# Substitutions in a nanobody designed against a Hamiltosporidium protein

The starting design was a 125-residue nanobody (VHH) for which no reliable placement on the target could be modelled. The target was an HTH cro/C1-type domain-containing protein from Hamiltosporidium, possibly represented by a single domain. All structures and binding outcomes here were predicted by computer, and none was measured.

Target sequence: MPSDFDTKKVVLTKKIPSKPKEIKEEGETEKDFVGKEIGRIIAVKREEKKMTQKQLATRISKPSSLVSEWEHGIAVYDDKIADKFEKVLGIKIKRSNNRK

Starting nanobody: QVQLVESGGGSVQAGGSLRLSCAASGTTSSIDTLGWFRQAPGKEREGVAALNTLLDTTYYADSVKGRFTVSLDNAKNTVYLQMNSLKPEDTALYYCAATPYALVNPLAPEDYEYWGQGTQVTVSA

Numbering runs sequentially along each chain and follows no antibody scheme. Each variant was built on, and compared with, the best design up to that point, called the working design. Residues belong to the nanobody unless marked as the target's.

## L54F, A102H and V104A

Combining L54F in CDR2 with A102H and V104A in CDR3 lowered computed binding. Neither design had a dependable pose, so no contact could explain the decline.

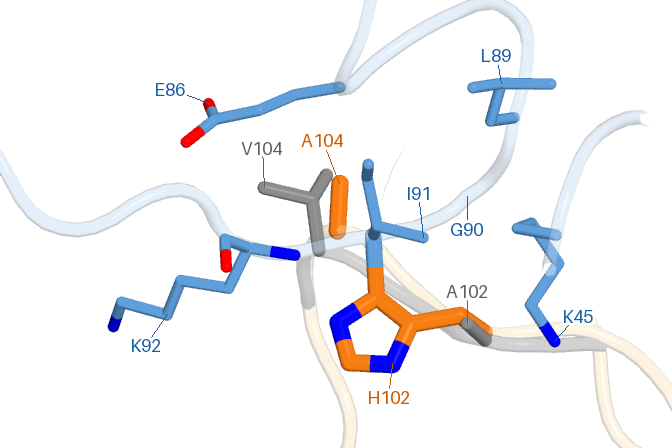
A102H and V104A near target K45, E86 and L89 to K92, with old side chains gray, new ones orange and target residues blue. Each close-up shows one of several predicted models, with close polar atoms joined by dashes; the text follows the consensus of the predictions, so the two can differ.

## L55T

The CDR2 variant L55T was predicted to bind more weakly. Threonine is smaller and more polar than leucine, but its role could not be traced because the placement remained uncertain.

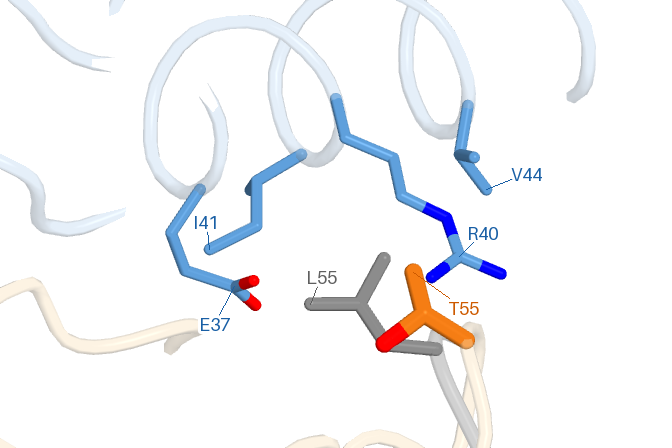
L55T with target E37, R40, I41 and V44.

## D32L, Y101G and D111N

D32L in CDR1, with Y101G and D111N in CDR3, came out behind in the prediction. The variant lost acidic groups and an aromatic ring together and still lacked a settled pose, leaving the cause open.

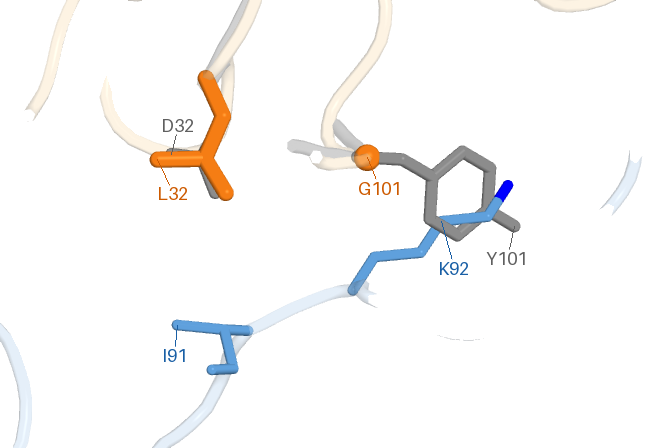
Y101G and D32L with target I91 and K92.

## Y101K

Computed binding went down with Y101K alone. A flexible, positively charged side chain replaced the ring, and again there were no trustworthy contacts to interpret.

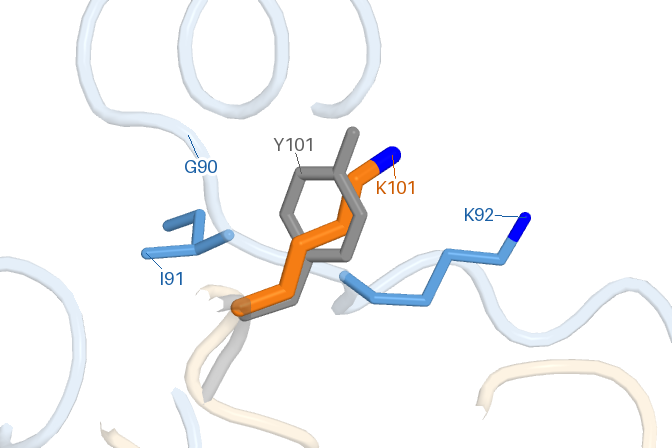
Y101K with target G90, I91 and K92.

## A102L

With A102L in CDR3, the nanobody was predicted to bind far more tightly, and this variant became the working design. A well-defined pose appeared for the first time. L102 rested against I41 and K45 on a target helix, while its backbone hydrogen-bonded to that of K92 in a target loop.

Leucine probably reached a nonpolar surface that alanine was too short to cover, formed by the isoleucine and the hydrocarbon stem of the lysine. That anchor may have held the two backbones in register.

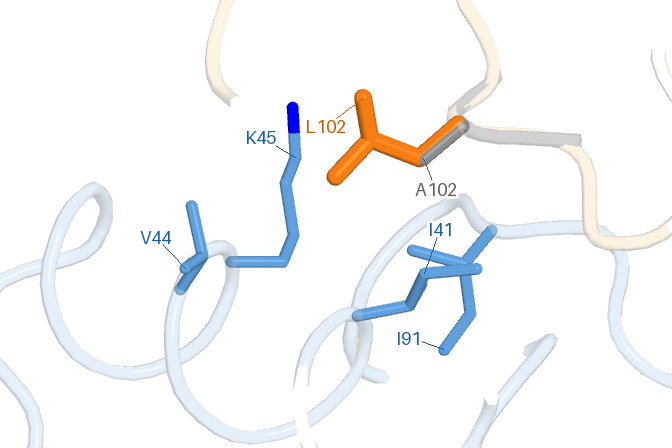
A102L with target I41, V44, K45 and I91.

## P100K

P100K in CDR3 left computed binding about the same and was not kept. Proline had grazed target G90, and lysine only grazed target G90 and K45, which suggested a peripheral position. V104 also picked up contact with target I41, to no evident benefit.

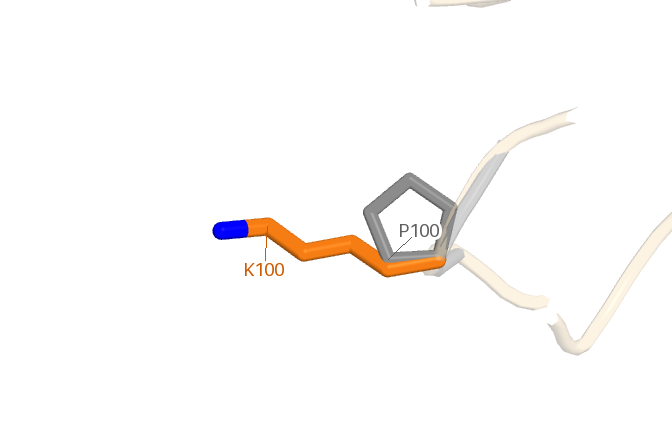
P100K, with no target residue close enough to be drawn.

## V104L

V104L in CDR3 came out ahead in the prediction and was carried forward. Valine had lain against target I38 and I93, with a backbone hydrogen bond to target K92. Leucine preserved these contacts and extended to target E37 and I41, so it probably filled the isoleucine-lined surface more completely.

Elsewhere, E110 formed a salt bridge with target R99, and D32 was no longer close to the like charge of target E48. Either change may have contributed.

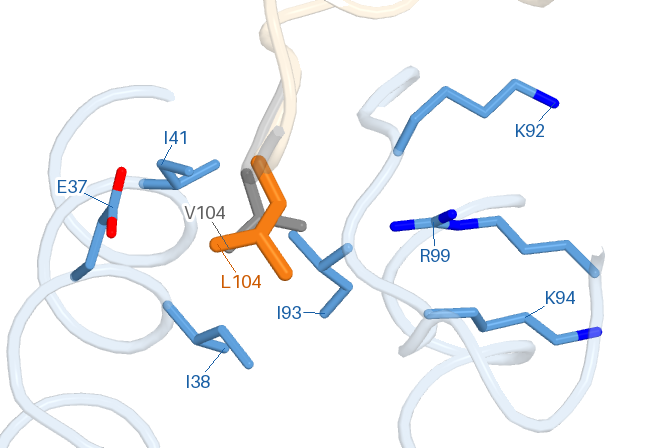
V104L with target E37, I38, I41, K92, I93, K94 and R99.

## N105D

N105D in CDR3 made no real difference to predicted binding and was set aside. Asparagine had brushed target K94. Aspartate could in principle have paired with that lysine, but it made no lasting contact with the target.

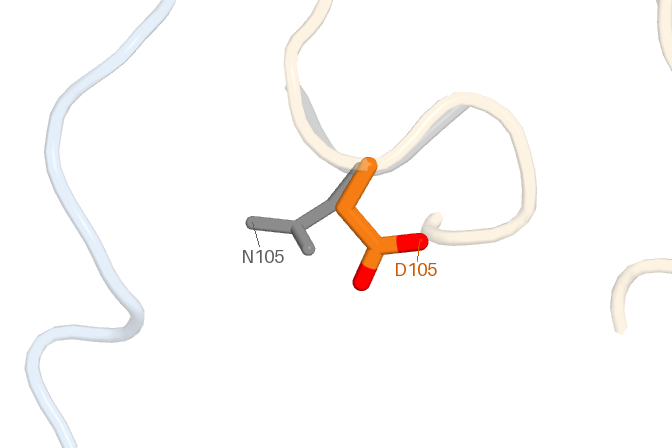
N105D, with no target residue within drawing range.

## D32P, L102G and E110D

Computed binding fell sharply when D32P, L102G and E110D were combined, and the pose became unreliable. In the working design, D32 had formed a salt bridge with target K45, L102 had covered target I41 and K45, and E110 had paired with target R99.

Losing the leucine was a plausible cause, given the effect of A102L. However, proline also removed a charge and aspartate shortened an acidic side chain, so the effects could not be separated.

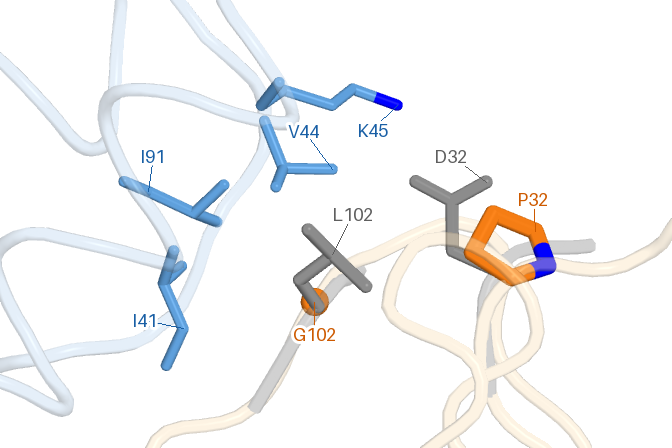
L102G and D32P with target I41, V44, K45 and I91.

## L104R

The L104R variant was predicted to bind more weakly. Of the leucine's contacts with target E37, I38, I41 and I93, arginine retained only I38. The backbone hydrogen bond to target K92 disappeared, as did the salt bridge from E110 to target R99. A long, charged side chain appeared poorly matched to this nonpolar surface.

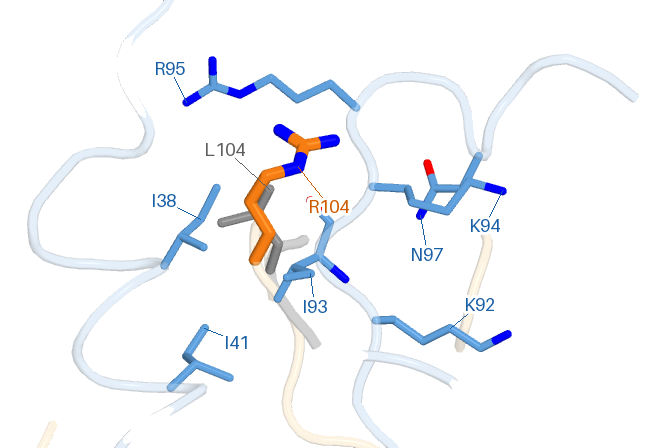
L104R with target I38, I41, K92 to R95 and N97.

## L55Y, P100S and Y101H

L55Y, P100S and Y101H together came out far behind in the prediction. L55 had lain against target R40 and V44, Y101 had rested along target G90, I91 and K92, and P100 had been marginal. The variant had no dependable pose. Tyrosine may have crowded the helix, or histidine may have covered the loop less well, but neither was tested alone.

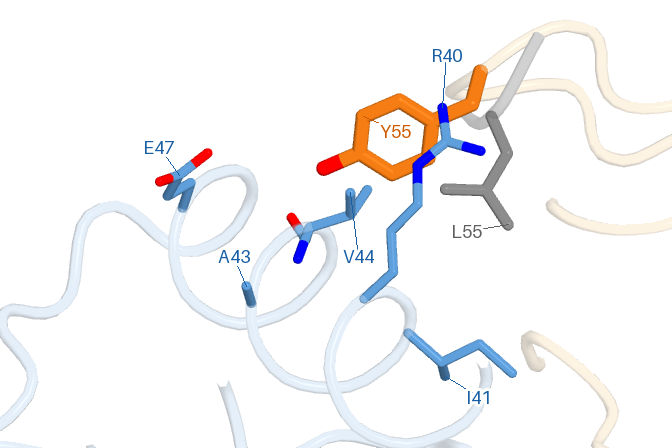
L55Y with target R40, I41, A43, V44 and E47.

## L54I, L104R and E110Y

Combining L54I, L104R and E110Y brought a large drop in computed binding. Position 54 moved from target E48 to V44, and Y110 leaned against target R99 where glutamate had made a salt bridge. R104 touched target I38, I93 and R95 and kept the backbone bond to target K92, but lost target E37 and I41. L104R had been unfavorable alone and probably contributed, although the share of each substitution was unknown.

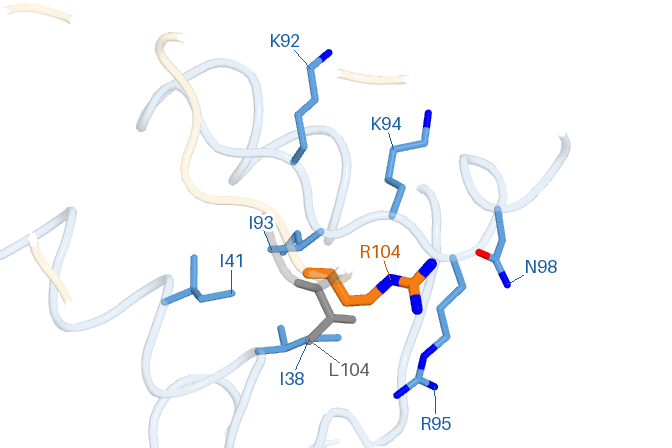
L104R with target I38, I41, K92 to R95 and N98.

## Y59S

Predicted binding held about level with Y59S in CDR2, and the working design stayed as it was. Tyrosine had only skimmed target E37, and serine made no steady contact. The salt bridge between E110 and target R99 also lapsed, suggesting that neither interaction carried much weight.

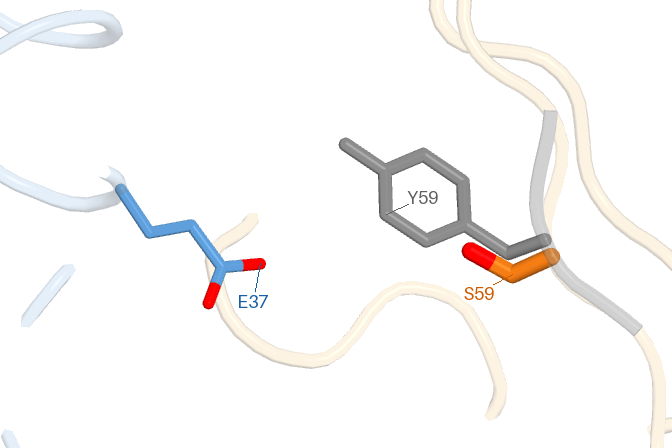
Y59S with target E37.

## L103G

L103G in CDR3 was predicted to bind far more weakly. Leucine had lain against target K92, and with glycine the nanobody could no longer be placed reliably. Besides removing that nonpolar contact, glycine may have loosened the backbone between L102 and L104, which both hydrogen-bonded to the target loop.

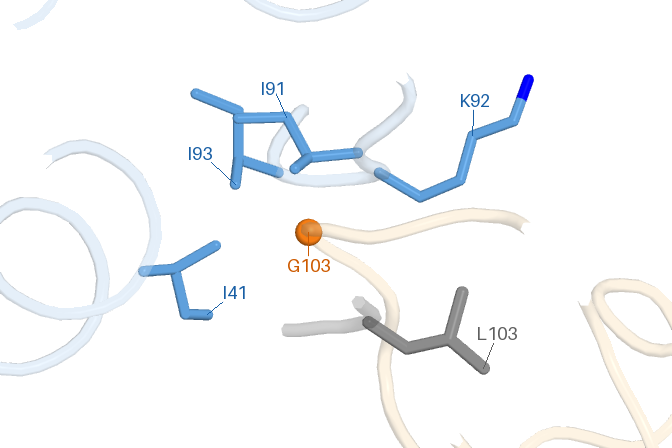
L103G with target I41, I91, K92 and I93.

## T33N, N52S and T57D

Computed binding rose substantially with T33N in CDR1 and N52S and T57D in CDR2, and all three entered the working design. Positions 33 and 52 had no steady target contact before or after. At position 57, a hydrogen bond from threonine to target R40 became a salt bridge from aspartate. L102 also gained a backbone hydrogen bond to target G90, while E110 lost its pairing with target R99.

The new charge pair was the most direct explanation, but T57D was never isolated. The other substitutions could have helped by reshaping their loops.

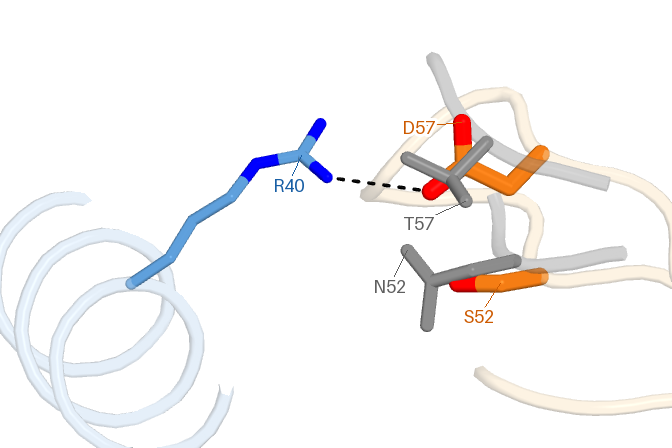
T57D and N52S with target R40.

## N105D in the updated design

Repeating N105D again left computed binding essentially unchanged, and it was not adopted. The pose shifted, but neither asparagine nor aspartate engaged the target consistently.

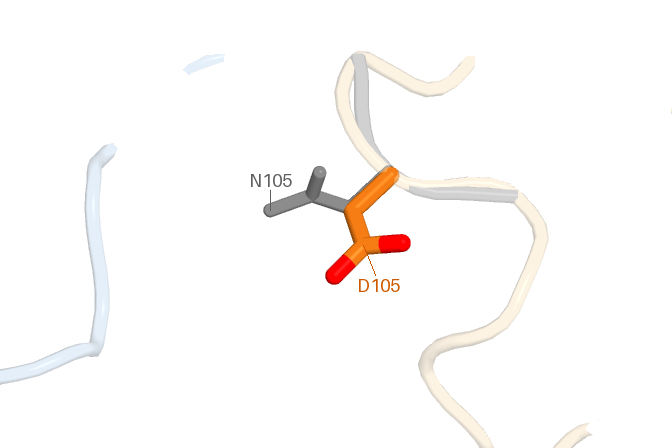
N105D, with no target residue near enough to be shown.

## Y101L

The Y101L variant finished about even in the prediction, and tyrosine was retained. Both side chains lay against target G90 and K92, so the ring and its hydroxyl seemed dispensable when another sizeable nonpolar group took their place.

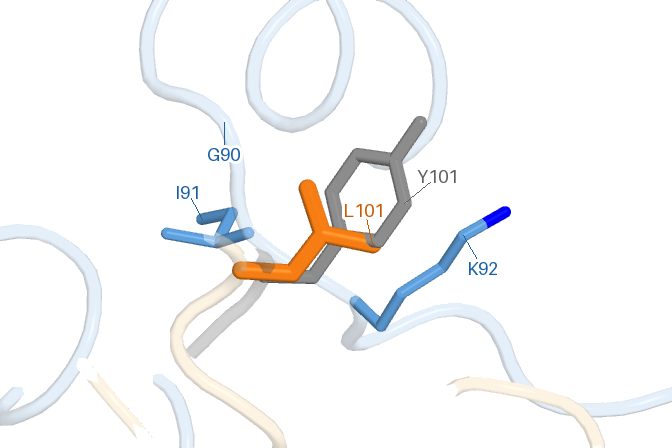
Y101L with target G90, I91 and K92.

## L102I

L102I sent computed binding steeply down, and no settled pose remained. Leucine had contacted target I41 and I91, with backbone hydrogen bonds to target G90 and K92. Isoleucine is the same size but branches closer to the backbone, which may have spoiled the side-chain fit or obstructed those bonds. Hydrophobicity alone was apparently not enough.

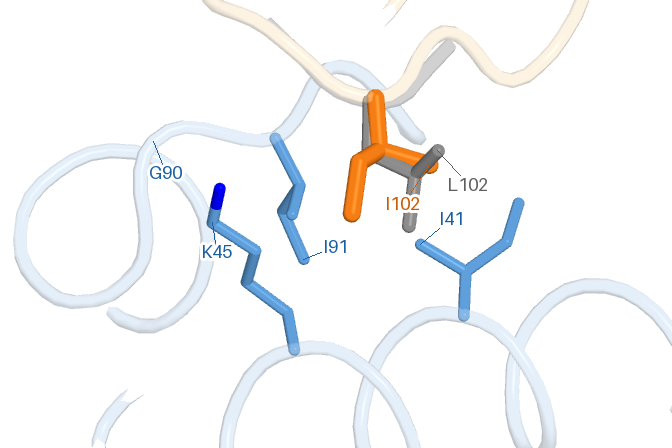
L102I with target I41, K45, G90 and I91.

## The final design

The best design carried T33N, N52S, T57D, A102L and V104L. It was predicted to bind far more tightly than the start, with a well-defined interface.

Final nanobody: QVQLVESGGGSVQAGGSLRLSCAASGTTSSIDNLGWFRQAPGKEREGVAALSTLLDDTYYADSVKGRFTVSLDNAKNTVYLQMNSLKPEDTALYYCAATPYLLLNPLAPEDYEYWGQGTQVTVSA

CDR3 ran along the target loop from G90 to I93 and reached I38 and I41 on the target helix, with D111 also touching target K92. CDR2 and CDR1 met the same helix between R40 and E48.

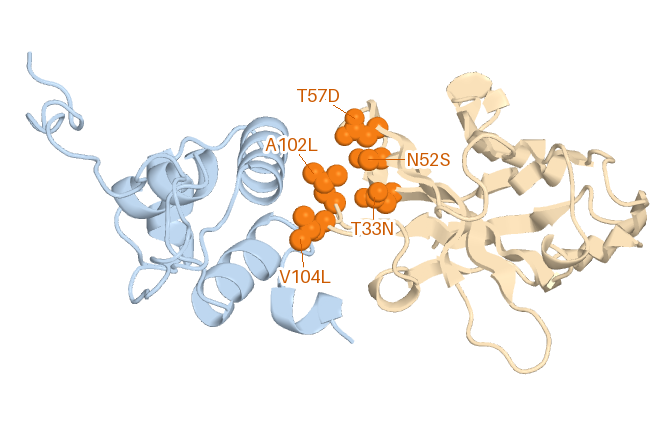
The final complex, with the target pale blue, the nanobody pale orange and side chains that differ from the start as orange spheres.

## What the predictions favored at this target

The predictions favored a nonpolar CDR3 stretch whose backbone hydrogen-bonded to target G90 and K92. Leucine was the preferred residue at 102, against target I41 and I91, at 103, against target K92, and at 104, against target I38, I41 and I93. Position 101 accepted tyrosine or leucine.

Around that core, the best model placed L54 against target V44 and E48, L55 against target R40 and V44, and acidic D32 and D57 opposite target K45 and R40. Support for those charge pairs came only from combined substitutions and modelled contacts. The single changes tried at 59, 100 and 105 mattered little.

The predictions argued against alanine or isoleucine at 102, glycine at 103 and arginine at 104. Lysine at 101 and threonine at 55 were also disfavored, although both were tested before a reliable pose existed.